The target is a DUF4625 domain-containing protein from Schleiferiaceae.

Target sequence: MMKSKVFKFALLAVIVSIAACEKDDHEHDKNDNIPPTISIIRPNESAFRVGDTVFIQINVLDNVELHEVDVFINDKVTGAEKYKLHRHSHSREVNINSWWIAEAGEGHADYVLIVTAEDAAGNKAERTHEFHVDL

Starting minibinder sequence: QERERAQEEARRRMLEQLRRDVRALLEEMGGGVSEEDIEEVAQLLTRAIVKAKEQGLYFDNPEELARNAERQAKSLLRDFQRRAREQQ

Every structure here is predicted, and every judgment of binding is computed from those structures rather than measured.

## Round 1: R82H

R82H, in helix 3 of the binder, makes predicted binding essentially no different. The arginine donates a hydrogen bond to the backbone of target G105, whereas the shorter histidine finds no lasting partner. Since the bond disappears at no evident cost, it probably contributes little, as is common for polar contacts that compete with water. The starting design remains the incumbent, the best design so far and the one on which the next substitution is made.

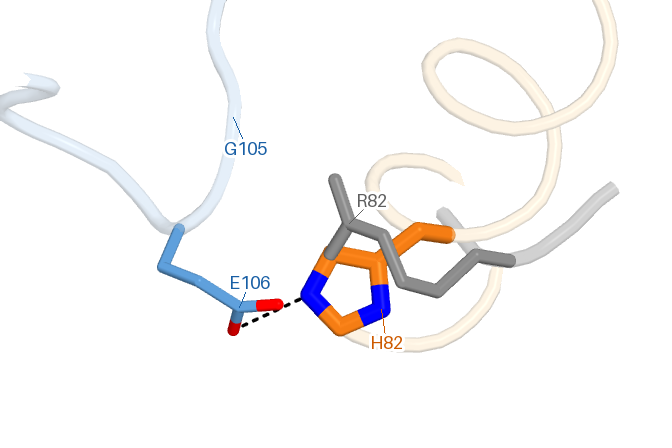
R82H near target G105 and E106, with the old side chain in gray, the new one in orange and the target residues in blue. In every panel, a dashed line is a polar contact in that particular model; some don't hold up in repeat predictions, and the text doesn't count them.

## Round 2: A52R

With A52R in helix 2, the binder is predicted to hold the target far more loosely. The alanine only grazes target F55. The arginine lies against target F55, N97 and W99 and hydrogen-bonds to the backbone of N97, so the contacts alone would suggest a gain. A plausible explanation for the loss is that a long, charged side chain crowds this aromatic surface and gives up water without finding an opposite charge. A52 is retained.

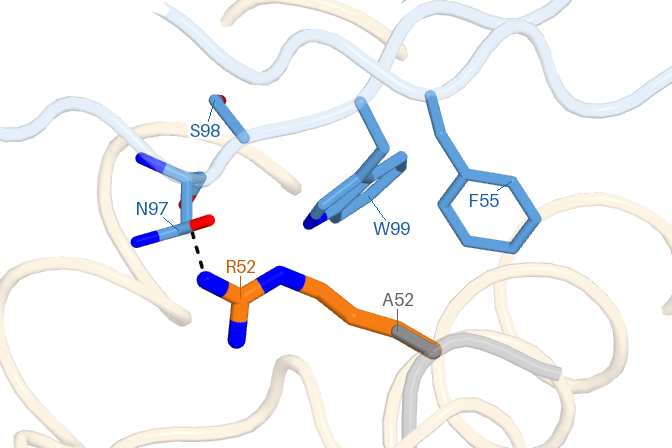
A52R with target F55, N97, S98 and W99.

## Round 3: D21S

D21S, in helix 1, is about equivalent to the incumbent in predicted binding. The aspartate rests against target K8 and F9, and the smaller serine keeps only the contact with F9. Neither the negative charge nor the contact with the lysine appears to matter much. A tie does not displace the incumbent, so D21 stays.

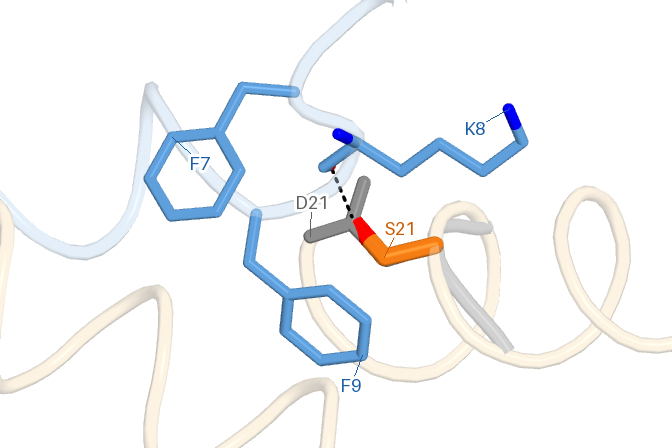
D21S with target F7, K8 and F9.

## Round 4: L44M

For L44M, in helix 2, the computed verdict is a severely impaired binder. The leucine sits against G51 and I101 in the target's strands. Methionine still reaches I101 but loses G51, and the binder shifts on the target. Both side chains are hydrophobic, which points to shape as the cause: the branched leucine may fit this spot in a way that the slender, flexible methionine cannot. The substitution is discarded.

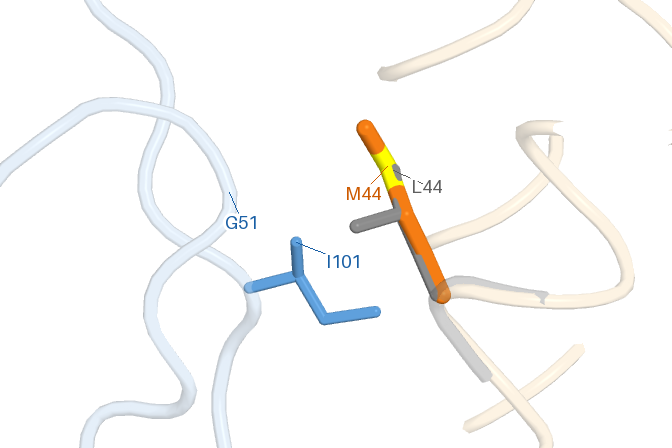
L44M with target G51 and I101.

## Round 5: Q72W

Introduced into helix 3, Q72W gives a predicted affinity that is badly compromised. The glutamine hydrogen-bonds to the backbone of target W99 and I101 while lying against W99 and W100. Its amide can both donate and accept hydrogen bonds, which suits the exposed backbone of a strand. The tryptophan variant cannot be placed reliably on the target, so its contacts are unknown. The indole ring is presumably too bulky, and it cannot reproduce the amide's bonding pattern. Q72 is kept.

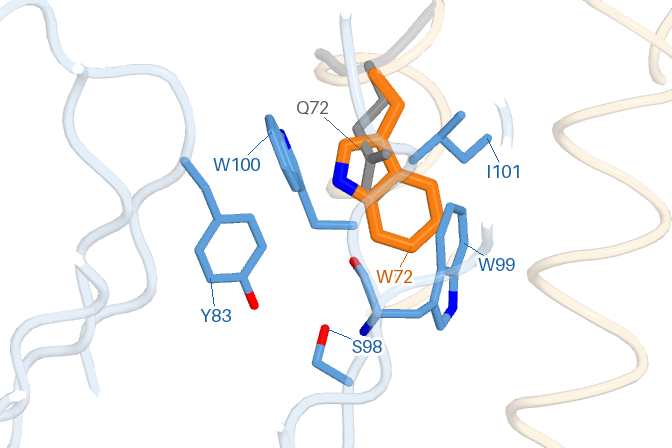
The Q72W variant laid onto the earlier design's pose, with target Y83, S98, W99, W100 and I101.

## Round 6: Q17E

Q17E, in helix 1, makes predicted binding stronger. The glutamine touches L11 in a helical stretch of the target, while the glutamate, similar in size but negatively charged, has no persistent contact with the target. The contacts therefore do not explain the gain, although a change in the binder's overall charge or in the stability of its helix could contribute. The Q17E variant becomes the incumbent.

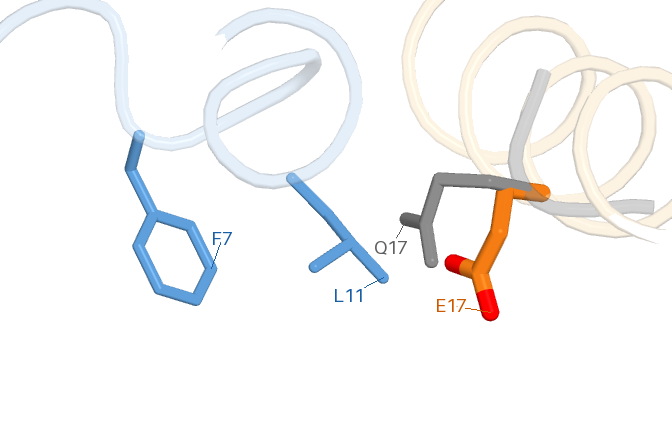
Q17E with target F7 and L11.

## Round 7: N68L

With N68L in helix 3, the binder is expected to bind about as well as before. The asparagine hydrogen-bonds to target S98 and to the backbone of W99. Leucine exchanges these bonds for nonpolar contact with W99. The binder also moves, and its L65 and A69 lose touch with that tryptophan. The new hydrophobic contact may roughly repay what is lost, which suggests that position 68 can work in more than one way. The incumbent keeps N68.

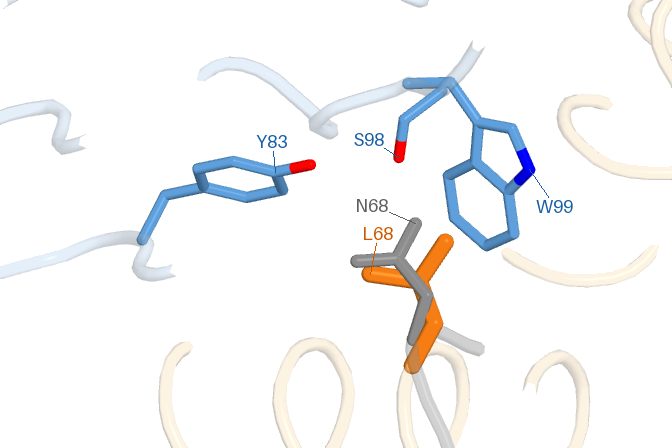
N68L with target Y83, S98 and W99.

## Round 8: P62V

P62V, at the beginning of helix 3, is weaker than the incumbent in modelled binding. The proline makes only glancing contact with target A13. The valine has no regular partner on the target, and the binder settles in a different position. So faint a contact is unlikely to account for the loss by itself. Proline restricts the backbone and often suits the first turn of a helix, so its role may be to set the geometry where the binder's loop joins helix 3. P62 stays.

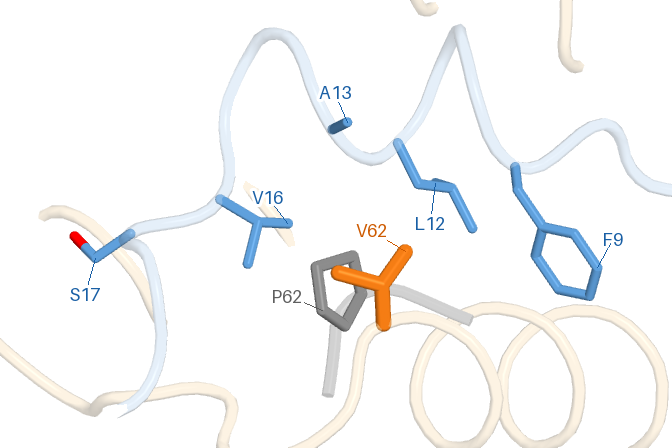
P62V with target F9, L12, A13, V16 and S17.

## Round 9: D21M

For D21M, in helix 1, the predicted verdict is an equivalent binder. In the incumbent, the aspartate lies against target F9 and hydrogen-bonds to its backbone. The methionine maintains no contact with the target. As the complex rearranges, binder F59 meets target S98 and binder A69 leaves target W99. Together with D21S, this result suggests that position 21 is tolerant, since a small polar residue and a long nonpolar one both serve about as well as aspartate. The incumbent is unchanged.

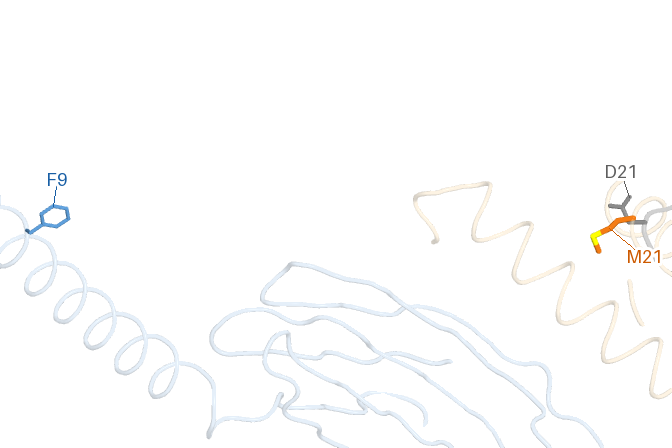
D21M with target F9.

## Round 10: R47Y

Placed in helix 2, R47Y gives a computed affinity that is greatly reduced. The arginine hydrogen-bonds to the backbone of target G51, the same residue that binder L44 touches. With tyrosine, the prediction yields no trustworthy arrangement of the complex. A long, flexible arginine is well suited to reaching a backbone carbonyl, and a rigid aromatic ring may both miss that bond and fit poorly beside it. R47 is retained.

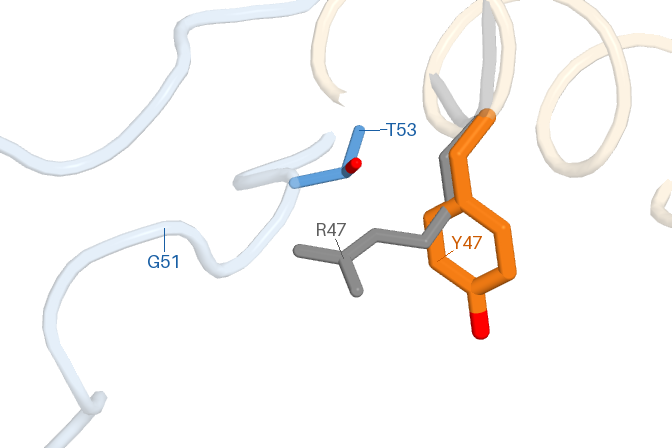
The R47Y variant laid onto the earlier design's pose, with target G51 and T53.

## Round 11: A73F

A73F, in helix 3, makes predicted binding much weaker. The alanine just brushes target F9, and the phenylalanine variant has no dependable binding position from which to read new contacts. The likely problem is space, as a large ring could collide with the target or disturb the packing of the binder's own helices. As at position 52, a lightly contacting alanine need not mark a cavity waiting to be filled. A73 stays.

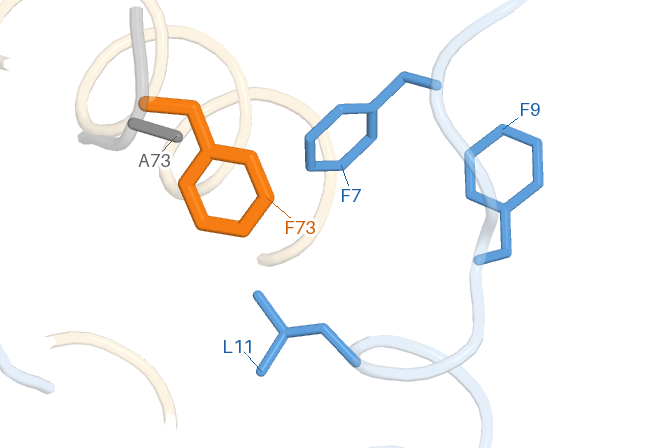
A73F with target F7, F9 and L11.

## Round 12: R67E

With R67E in helix 3, the binder is predicted to hold the target more tightly. Neither the arginine nor the glutamate makes sustained contact with the target, so the effect seems indirect. The binder repositions: in its loop, D60 gains a salt bridge to target R87 and F59 gains contact with target S98, while in helix 3, A69 loses target W99. Reversing the charge may make this part of the binder a better neighbor for the positively charged R87. R67E joins Q17E in the incumbent.

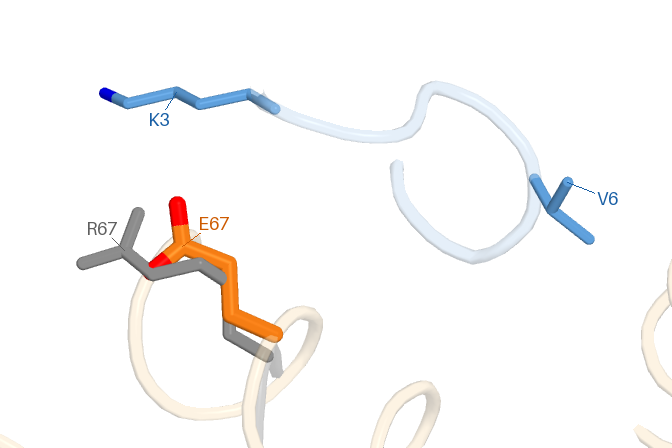
R67E with target K3 and V6.

## Round 13: D79Q

D79Q, further along helix 3, is stronger than the incumbent in predicted binding. The aspartate has no stable partner on the target, whereas the glutamine rests against target E103 and hydrogen-bonds to it. Glutamine is longer by a methylene group, and it replaces a charge that would repel glutamate with an amide that can donate to it. Both features probably help. D79Q is carried forward with Q17E and R67E.

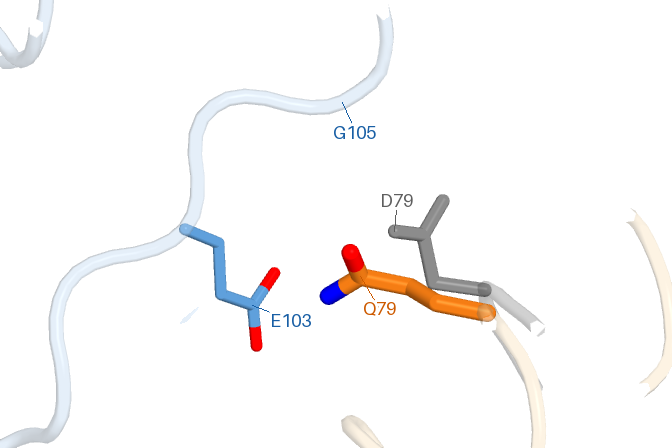
D79Q with target E103 and G105.

## Round 14: L44F

For L44F, in helix 2, the modelled verdict is an impaired binder. Phenylalanine touches target G51 and I101 just as leucine does, and binder L18 gains a contact with target F9, so the contacts offer no obvious reason for the decline. The loss is smaller than with methionine, which gives up G51. Taken together, the two substitutions suggest that this site prefers the particular size and branching of leucine. The incumbent keeps L44.

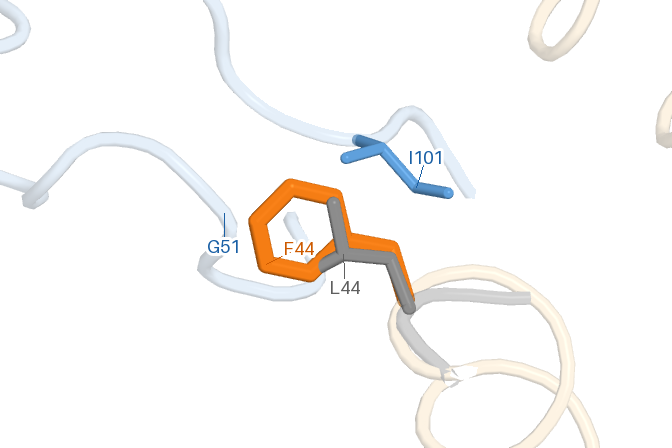
L44F with target G51 and I101.

## Round 15: Y58N

Introduced into the loop between helices 2 and 3, Y58N gives a predicted affinity that is sharply lower. The tyrosine lies against target V16, while the asparagine leaves that residue and only skims target N97. Contacts also change elsewhere. Binder L18 and L45 switch from target F7 to F9, binder D21 meets target K8, and binder L25 loses target V6. The aromatic ring offers valine a broad nonpolar face that a small amide lacks, and it may thereby help hold the target's N-terminal segment in place. Y58 is retained.

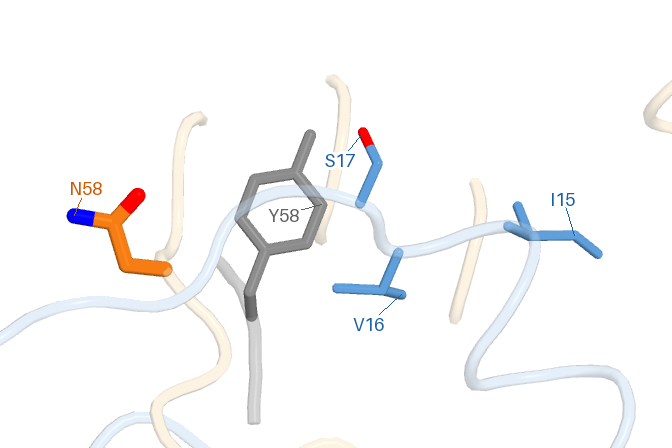
Y58N with target I15, V16 and S17.

## Round 16: Q72E

Q72E, in helix 3, makes predicted binding weaker. Glutamate preserves the contacts with target W99 and W100 and the hydrogen bond to the backbone of I101, but it loses the bond to the backbone of W99. Elsewhere, binder N68 gains a hydrogen bond to target Y83 and binder A69 regains target W99, while the salt bridge from binder D60 to target R87 disappears.

A carboxylate can accept hydrogen bonds but cannot donate them, so it probably does only part of the amide's job. Its close match in shape may explain why it does less harm than tryptophan. Q72 stays.

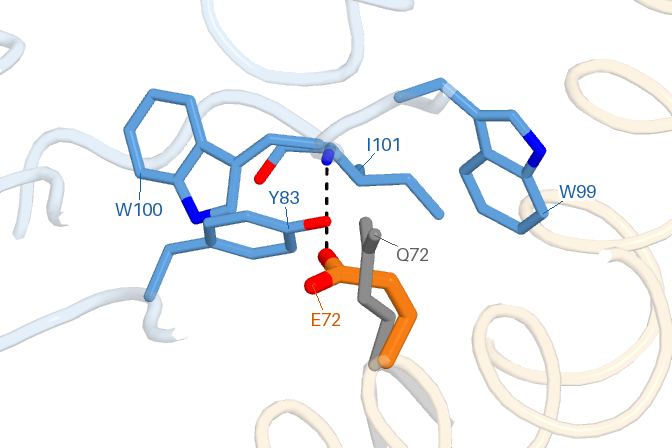
Q72E with target Y83, W99, W100 and I101.

## What the target asks of a binder

The best design carries Q17E, R67E and D79Q. It is predicted to bind far better than the starting design, and its interface is modelled with confidence.

Final sequence: QERERAQEEARRRMLEELRRDVRALLEEMGGGVSEEDIEEVAQLLTRAIVKAKEQGLYFDNPEELAENAERQAKSLLRQFQRRAREQQ

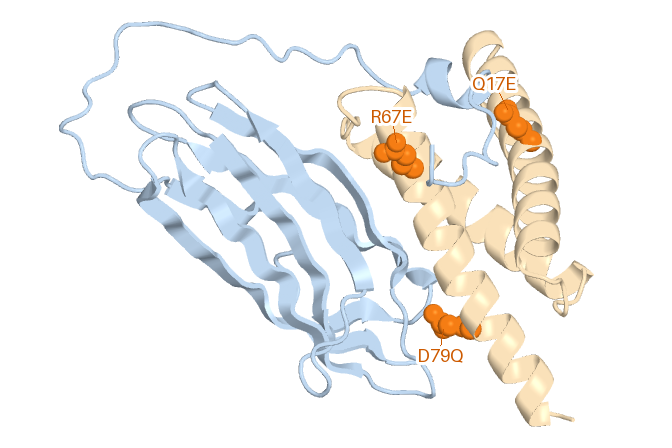
The final complex, with the target in pale blue, the binder in pale orange and the side chains changed by Q17E, R67E and D79Q as orange spheres.

The predictions favor a closely fitted nonpolar surface over the target's strands. Binder L44, L45, A48, I49, F59, L65 and L76 cover the region around target W99 and I101, although only L44 among them is tested, and there leucine is preferred to methionine or phenylalanine. On the target's N-terminal segment, binder L18, L25, A69 and A73 gather around F7, and the aromatic Y58 meets V16.

Among the binder's polar positions, the predictions favor glutamine at 72 to pair with the backbone of target W99 and I101, arginine over tyrosine at 47, and a neutral hydrogen-bond donor at 79 for target E103. They also favor glutamate at 17 and 67, apparently for indirect reasons. Positions 21, 68 and 82 tolerate the substitutions tried.

The changes to avoid, by the same predictions, are bulky side chains at binder positions 52, 72 and 73, a carboxylate at 72, a small polar residue at 58, and valine in place of the proline that begins helix 3.